# Edits to an antibody Fv modelled against a Clostridium tagluense acyl carrier-related protein

## The starting design

The starting design was an antibody Fv, with a heavy chain (HC) and a light chain (LC), set against the peptide maturation system acyl carrier-related protein of Clostridium tagluense. All structures and effects described here came from comparing computed models, and none was measured.

Target: MNLKRKSENMINTENILVEIFLKRANINFKDNFQLKKENLLGSKINIPVRELVLALFDVQEKFSISISSEILLSGKFNTFNNINNIVSVAINDKESC

Starting design: VH: QVQLVQSGAEVKKPGSSVKVSCKASGYDITRYNMHWVRQAPGQGLEWMGWIQQKYDNIQYNEKFKGRVTITADKSTSTAYMELSSLRSEDTAVYYCARNFNGRYYWGQGTTVTVSS VL: DIQMTQSPSSLSASVGDRVTITCKASQNVFNKLAWYQQKPGKAPKSLISSASKLQSGVPSRFSGSGSGTDFTLTISSLQPEDFATYFCQQYWEFPFTFGQGTKVEIK

Co-folded model of the target and the binder:
């Protein structure tokens, strides 16, 4: 068993998102970091729309947040990087209790 | 009552490091987001980074090119910001700030002077 | 990075005046916009979050409006304690960024 570098201070929100998209898109964004900027519905990833909707619910549940319809209608729930940004900002707005 | 008390003023030589502390009282630091912001003399405000302890989410302003390290110590309710490889342009007042339900509570500021 | 541009950079006004300060973002920041007040030698004080949400303890003469890229802070009737520098801040996208500030001075 290789000694893994202690998790180093990886952003936990990003790790949670990696797990969600491994489940929903069968893509490990940790290993495929260049895909983080690609449109999830675009040809390089091509996640089914149903799975992207399920990912939205997973994100809202896992982080106990609600993503506004304005943000969703703007099309910003569209790449791993944008979703990580949305989550990080939403957590910043929310009281940590 | 919620308070953020920062460490005292520091005078540093170029090339050295400074570690500013921000002690939180009246609440559990691990449940809150902590921002670090600086202000050079006569200048505006500059966001340096943030820690969300609950999620191990640390974000840095890339402008500092890895010179900044933000940490927190739960046992002492203290957050830290360390800035390395100091330059004269790093002379500023450094603030910690806590976001609580959309409301920011600010520390009193720590003046760091980098002089040759 | 999202650039925040305030107008004007400074203004002179009398007690009782209506004061309007604008903030323009280089990209859509939705409603993720805050306003701060800073007096000399003091830490900033939060006034407005989410573009228009008045913070607890802030007088009702302060109001914020706007969304997207164009935002306004209004002081409906300027008081002596309102002479200060005002900053907007976007918190939509890292790195979070501030406007350059608007200094409100006594006329």
């Amino acid at each position: 068993m290789n000694l893994k570098r202690k998790s180093e201070n990886m952003i936990n929100t990003e790790n949670i998102l990696v797990e969600i998209f491994l489940k929903r898109a069968n893509i490990n964004f940790k290993d495929n970091f260049q895909l983080k900027k690609e449109n999830l519905l675009g040809s390089k990833i091509n996640i089914p729309v149903r799975e992207l909707v399920l990912a939205l619910f997973d994100v809202q549940e896992k982080f106990s947040i609600s993503i506004s319809s304005e943000i969703l209608l703007s099309g910003k729930f569209n790449t791993f990087n944008n979703i990580n940004n949305i989550v990080s900002v939403a957590i910043n707005d929310k009281e940590s209790c | 009552q919620v308070q953020l008390v920062q460490s005292g003023a520091e005078v540093k030589k170029p090339g050295s490091s400074v570690k500013v502390s921000c002690k939180a009282s009246g609440y559990d630091i691990t449940r809150y987001n902590m921002h670090w912001v600086r202000q050079a003399p006569g200048q505006g405000l500059e966001w340096m980074g943030w820690i969300q302890q609950k999620y191990d989410n640390i974000q840095y302003n890339e402008k500092f090119k890895g010179r900044v390290t933000i940490t927190a110590d739960k046992s002492t309710s203290t957050a830290y910001m360390e800035l390395s490889s100091l330059r004269s342009e790093d002379t500023a007042v450094y603030y910690c700030a806590r976001n609580f339900n959309g409301r920011y509570y600010w520390g009193q500021g720590t003046t760091v002077t980098v002089s040759s | 990075d999202i650039q925040m541009t305030q107008s004007p950079s400074s203004l002179s006004a009398s007690v009782g005046d209506r004061v309007t300060i604008t903030c323009k973002a280089s990209q859509n920041v939705f409603n993720k916009l805050a306003w701060y007040q800073q007096k000399p030698g003091k830490a900033p004080k939060s006034l407005i979050s989410s573009a228009s949400k008045l913070q607890s303890g802030v007088p009702s003469r302060f109001s914020g409006s706007g969304s997207g890229t164009d935002f306004t802070l209004t002081i409906s009737s300027l008081q002596p304690e309102d002479f200060a520098t005002y900053f907007c801040q976007q918190y939509w996208e890292f790195p979070f960024t501030f406007g350059q500030g608007t200094k409100v001075e006594i006329k």

Numbering is sequential along each chain, not by an antibody scheme. Binder residues carry HC or LC; the others are the target's.

The Fv straddled the target's C-terminal helix. HC H35 and HC N57 hydrogen-bonded to N92 and S88, HC W50 lay against both, and HC N99 bonded to the N92 backbone. HC Y55 reached T13, F63 and I91. Opposite them, LC F94 covered S88, LC F96 covered V89, and LC K32 formed a salt bridge with D93. LC F30 and LC W92 rested on a neighbouring patch around I71 and K76.

## The rim of the interface

Binding after HC D56->N was predicted to be on par with that of the starting design, and the edit was dropped. The aspartate only grazed the target from N9 to N12, and the asparagine grazed I11 and N12. With so little contact, the charge apparently mattered little in this pose.

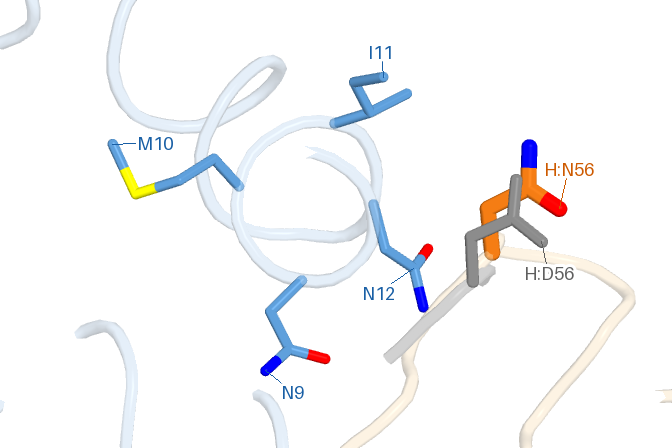
HC D56->N beside target N9 to N12, with the old side chain gray, the new one orange and target residues blue. Each close-up shows one of several predicted models, with close polar atoms joined by dashes; the text counts only contacts that most of the models share.

The HC N101->K variant looked like neither a better nor a worse binder in the model and was set aside. Like the asparagine, the lysine merely brushed E95, forming no salt bridge. The pose shifted and HC Q52 gained a hydrogen bond to E95, without net benefit.

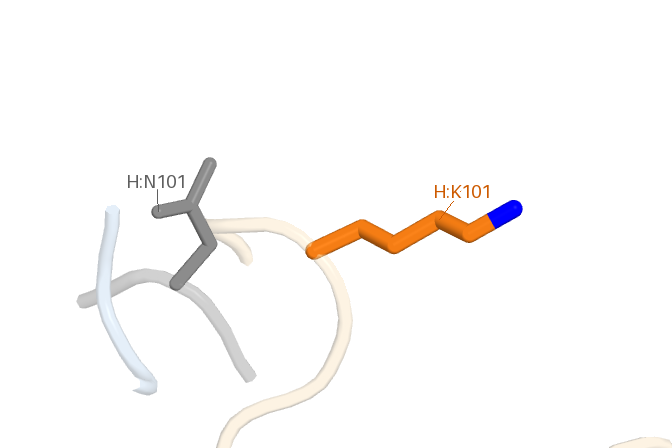
HC N101->K, with the old binder laid onto the new pose and no target residue close enough to draw.

Swapping in HC D28->G + HC R31->K + LC F30->G was expected to give a far stronger binder, and this became the best design so far. HC position 28 had no stable contact before or after, and the light touch of HC position 31 moved from C97 to E95. LC F30 had pressed against E70, I71, S74 and K76, whereas the glycine only skimmed E70.

The Fv settled differently: HC Q52 engaged E95 and HC Y55 made a backbone hydrogen bond with T13, while LC K32 and LC W92 gave up some contacts. Removing the ring may have allowed a better fit on the HC side, but no edit was tested alone.

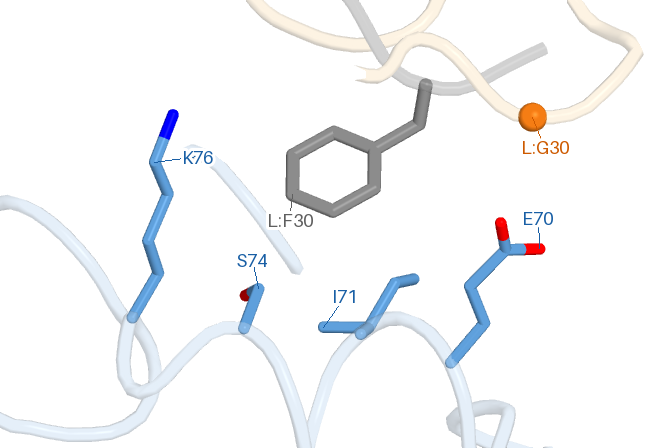
LC F30->G with target E70, I71, S74 and K76.

## Aromatic residues around the C-terminal helix

With HC N33->F + LC N28->D + LC F94->I, predicted binding fell far below that of the best design so far. HC position 33 traded E95 for I91 and N92, and HC Q52 lost its hold on I91 and E95. LC N28 had hydrogen-bonded to E70; the aspartate, which shares that residue's negative charge, made no lasting contact. LC I94 kept the backbone bond to N85 but no longer covered S88 and V89. Any of these changes could have contributed, and none was kept.

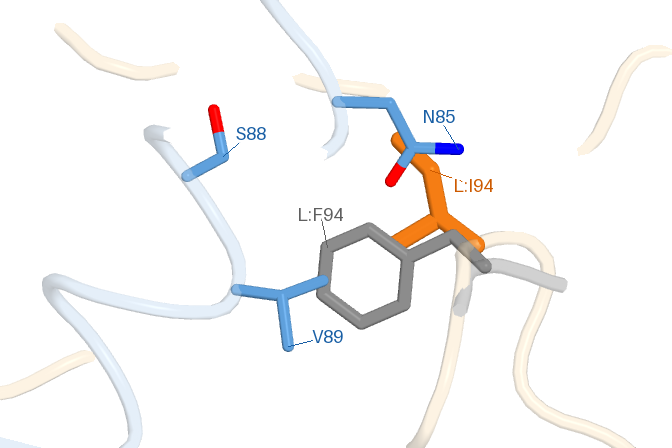
LC F94->I with target N85, S88 and V89.

In computed binding, the HC Y55->R + LC E93->T + LC F94->N variant was severely impaired and was discarded. HC Y55 had lain against T13, I16, F63 and I91, LC E93 had formed a salt bridge with K76, and LC F94 had covered S88 and V89. No reliable pose emerged, so the new contacts are unknown. Replacing both rings with polar groups while removing the charge plausibly stripped away too much.

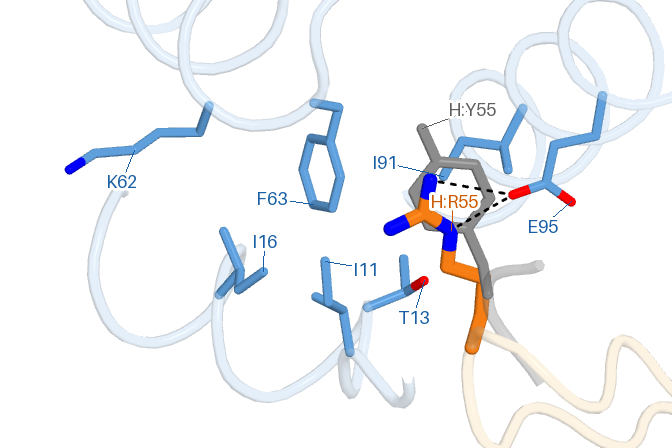
HC Y55->R with nearby target residues, including T13, I16, F63 and I91.

Modelled binding after LC F96->L was worse than that of the best design so far, so the phenylalanine stayed. Its ring only grazed V89 and N92, and the leucine made no steady contact. LC Y91 gained packing on D93, but hydrogen bonds from HC Y55, HC D56 and LC N28 disappeared. This position typically lies where the two chains meet, so the ring may have helped position the surrounding loops.

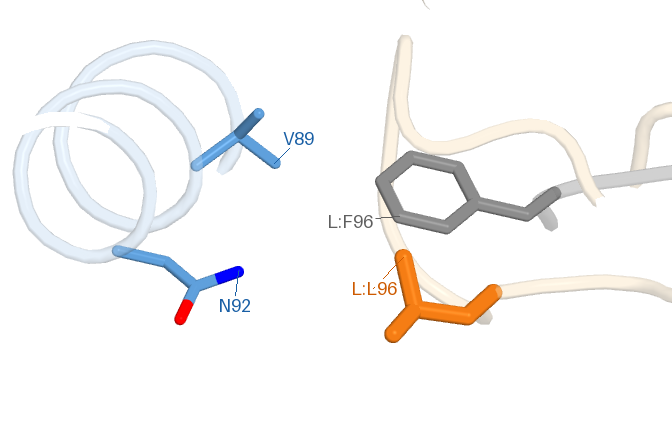
LC F96->L with target V89 and N92.

The HC Y104->D variant looked like a far worse binder in the prediction and was rejected. The tyrosine had hydrogen-bonded to N92, and with aspartate the complex could not be placed with confidence. The shorter, charged side chain probably could neither reach N92 nor fill the ring's space.

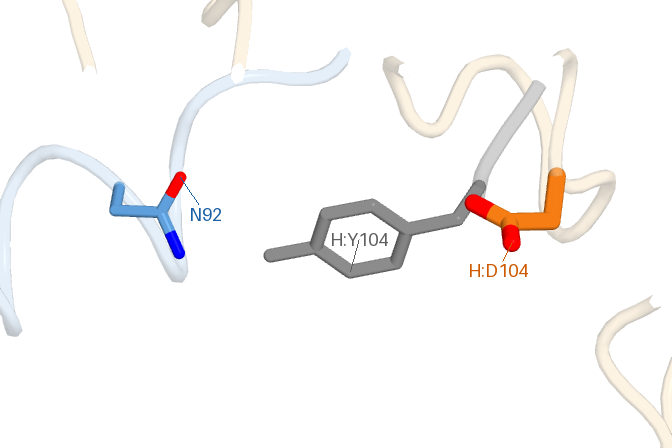
HC Y104->D with target N92, the variant laid onto the earlier design's pose.

## HC CDR2, between the I11 loop and E95

Swapping in HC K54->S was predicted to leave an equally good binder, and the edit was not adopted. The lysine scarcely touched I11 and the serine scarcely touched E95, suggesting that the lysine had contributed little.

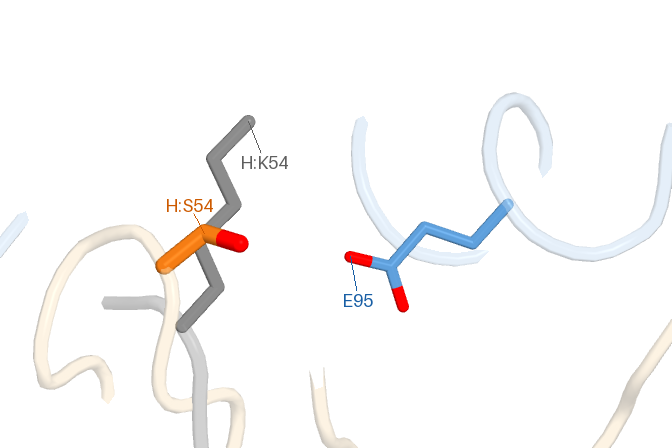
HC K54->S with target E95.

With HC K54->R, computed binding went up, making this the best design so far. The arginine lost even the faint contact with I11 and found no stable partner. Elsewhere, HC F100 came to rest on C97, and HC D56 lost a backbone bond to N12. These contacts do not explain the gain. Charge alone seems insufficient too, since lysine and serine had fared alike.

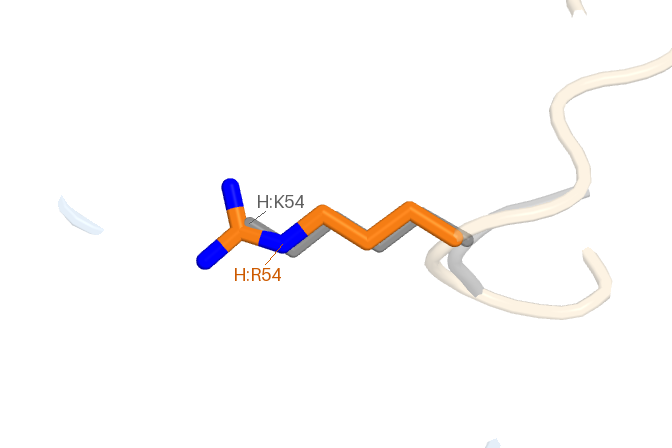
HC K54->R, with no target residue close enough to draw.

The HC H35->Y + HC Y55->V + HC N57->S variant was badly impaired in predicted binding and went no further. HC H35 had bonded to N92, HC Y55 had packed against F63 and I91, and HC N57 had linked T13 and S88. The variant yielded no dependable pose. Tyrosine may have crowded N92, and valine and serine may have been too short, but their effects could not be separated.

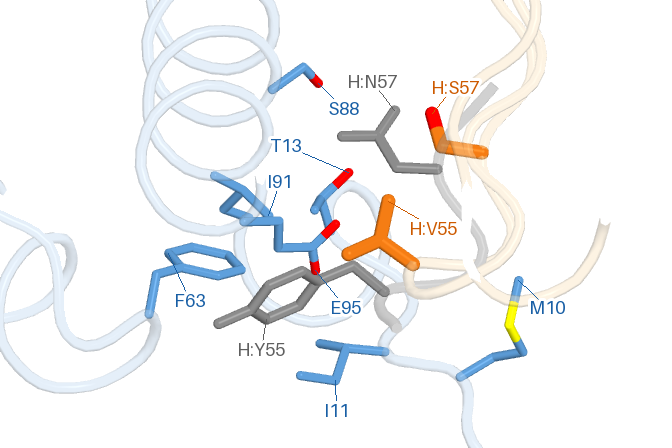
HC Y55->V + HC N57->S with nearby target residues, including T13, F63, S88 and I91.

Binding after HC Q52->P was predicted to be better, and this variant took over as the best design so far. The glutamine had packed on I91 and hydrogen-bonded to E95, while the proline barely reached either. Its neighbours, however, made new backbone bonds, HC Q53 to E95 and HC R54 to I11, and HC K31 bonded to the C97 backbone. Contacts of HC Y55 with T13, HC N99 with N92 and HC F100 with C97 were lost. Proline restricts the main chain, and it may have held CDR2 in a shape suited to the new bonds.

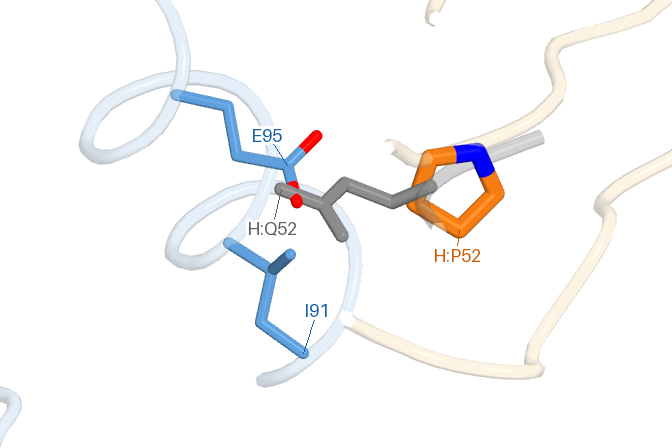
HC Q52->P with target I91 and E95.

The modelled HC Q53->A variant looked like a much worse binder than the best design so far and was dropped. The backbone bond to E95 survived, as it needs no side chain. HC K31 lost its bond to C97, and LC K32 gained a salt bridge with D93. The glutamine may have supported nearby loops, although these changes hardly account for so large a drop.

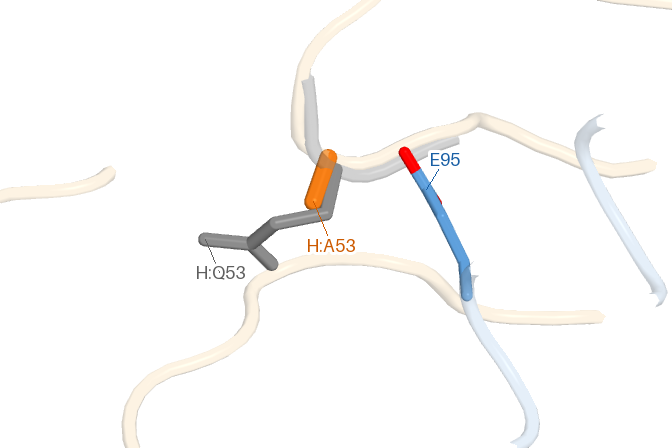
HC Q53->A with target E95.

## Contacts flanking N92 and the target's tail

Swapping in HC D56->L + LC K32->R + LC F94->W was expected to leave a far weaker binder, and the set was rejected. By now HC D56 hydrogen-bonded to N12 and the T13 backbone. Leucine, lacking a polar side chain, lost those bonds, though it kept the backbone pairing with I11 and packed on M10. LC R32 turned a glancing contact with D93 into a salt bridge, and LC W94 spread onto N85 and N92.

Meanwhile, hydrogen bonds from HC Y55 to K94, HC N57 to S88 and HC Y104 to N92 vanished. The added packing and charge pairing apparently could not make up for the disturbed polar network.

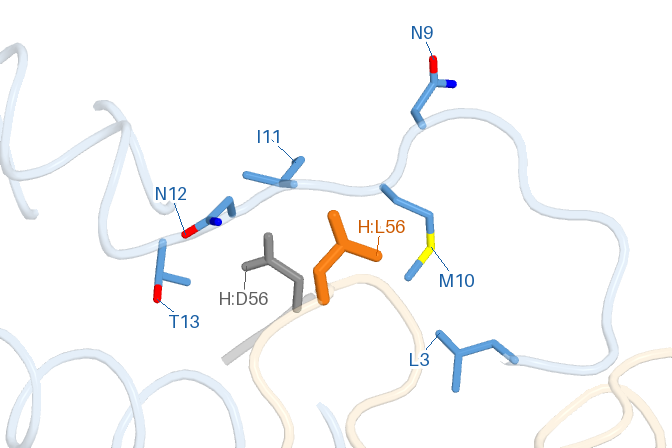
HC D56->L with nearby target residues, including M10, I11, N12 and T13.

With HC W50->D + HC N99->G + LC F94->L, predicted binding went down sharply, and the best design so far stood. HC D50 still bonded to N92 but lacked the tryptophan's reach across S88 and I91. HC G99 gave up the packing on S96, whereas LC L94 retained the phenylalanine's contacts. The pose shifted, breaking bonds from HC K31, HC H35 and HC Q53. Loss of the broad indole is a plausible cause, though it was not isolated.

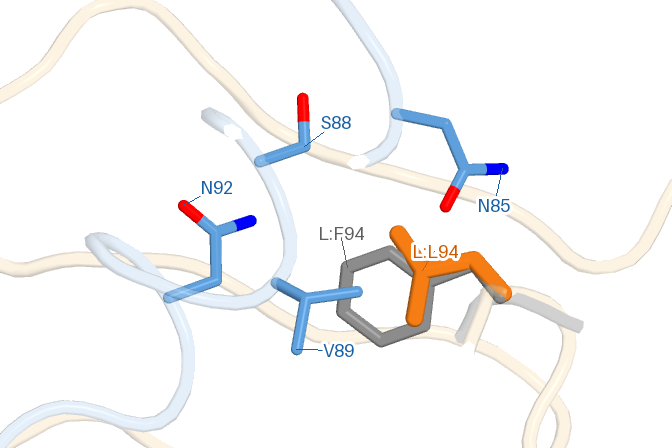
LC F94->L with target N85, S88, V89 and N92.

Computed binding of the HC Y55->H variant was essentially unchanged, so the tyrosine remained. Histidine kept the packing on I11 and I91 but lost the hydrogen bond to K94. New bonds from HC N33 to E95 and HC G102 to S96 accompanied losses at HC K31, HC R54 and HC Y104. A flat ring here seemed to matter more than the hydroxyl.

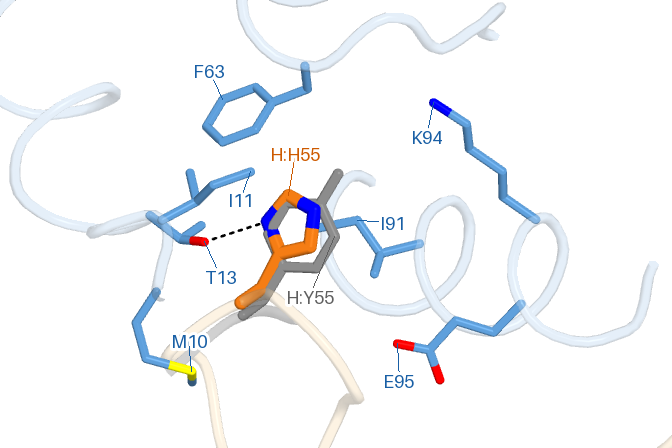
HC Y55->H with nearby target residues, including I11, I91 and K94.

Binding after HC Q53->S was predicted to be worse than that of the best design so far, and the edit was discarded. Serine preserved the backbone bond to E95, and the contacts offered no explanation. Since alanine had fared worse still, both length and polarity may have counted here.

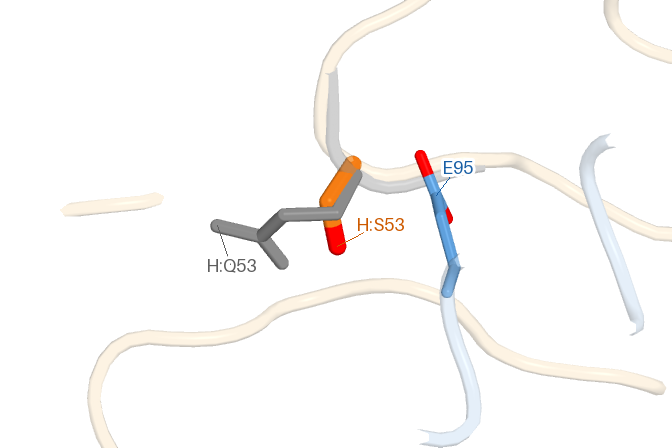
HC Q53->S with target E95.

The HC F100->L variant looked neither better nor worse in predicted binding and was not carried forward. Both side chains just brushed S96, and a new bond from HC K31 to the E95 backbone brought no evident advantage. This peripheral position did not appear to need a ring.

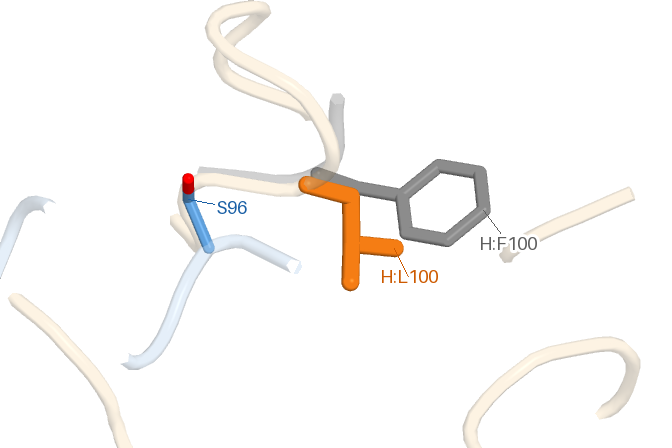
HC F100->L with target S96.

## The resulting complex

The best design overall carried HC D28->G + HC R31->K + HC Q52->P + HC K54->R + LC F30->G. It was predicted to bind far better than the starting design, with a confidently modelled interface.

Final design: VH: QVQLVQSGAEVKKPGSSVKVSCKASGYGITKYNMHWVRQAPGQGLEWMGWIPQRYDNIQYNEKFKGRVTITADKSTSTAYMELSSLRSEDTAVYYCARNFNGRYYWGQGTTVTVSS VL: DIQMTQSPSSLSASVGDRVTITCKASQNVGNKLAWYQQKPGKAPKSLISSASKLQSGVPSRFSGSGSGTDFTLTISSLQPEDFATYFCQQYWEFPFTFGQGTKVEIK

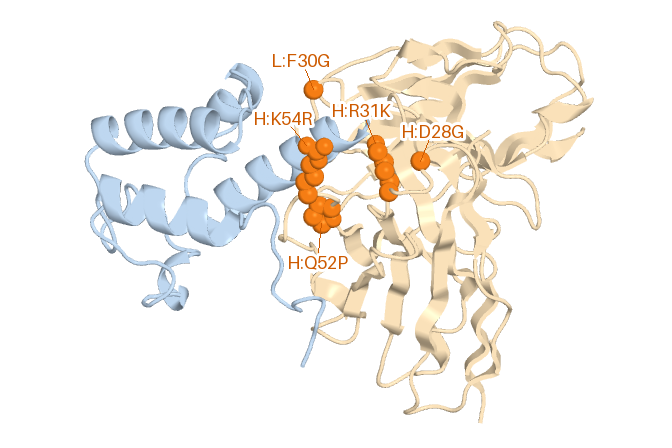
The whole final complex, with the target pale blue, the binder pale orange and side chains that differ from the start as orange spheres.

## What the target wants from a binder

The predictions favored surrounding the helix at S88 to N92 with rings and hydrogen-bonding groups. HC H35, HC W50 and HC Y104 converged on N92, while HC N57 and HC Q59 bonded to S88. HC position 55 suited tyrosine or histidine against I11 and I91. LC F94 covered S88 and V89, and every variant replacing it fared much worse, though always with other edits present.

Beside the helix, the models favored an HC CDR2 able to bond through its backbone to I11 and E95, with proline at 52, glutamine at 53, arginine at 54 and a polar side chain at 56 facing N12. On the LC side, the best design kept W92 against E70 and I71 and an acidic E93 opposite K76. Its glycine at LC position 30 arrived with other edits, so that benefit remains unproven.

The predictions argued against shortening HC Q53, putting aspartate at HC position 104 or leucine at LC position 96, and replacing several central contacts at once. They did not reward contact for its own sake: the favored variants gave up direct side-chain contacts, apparently for a better overall fit.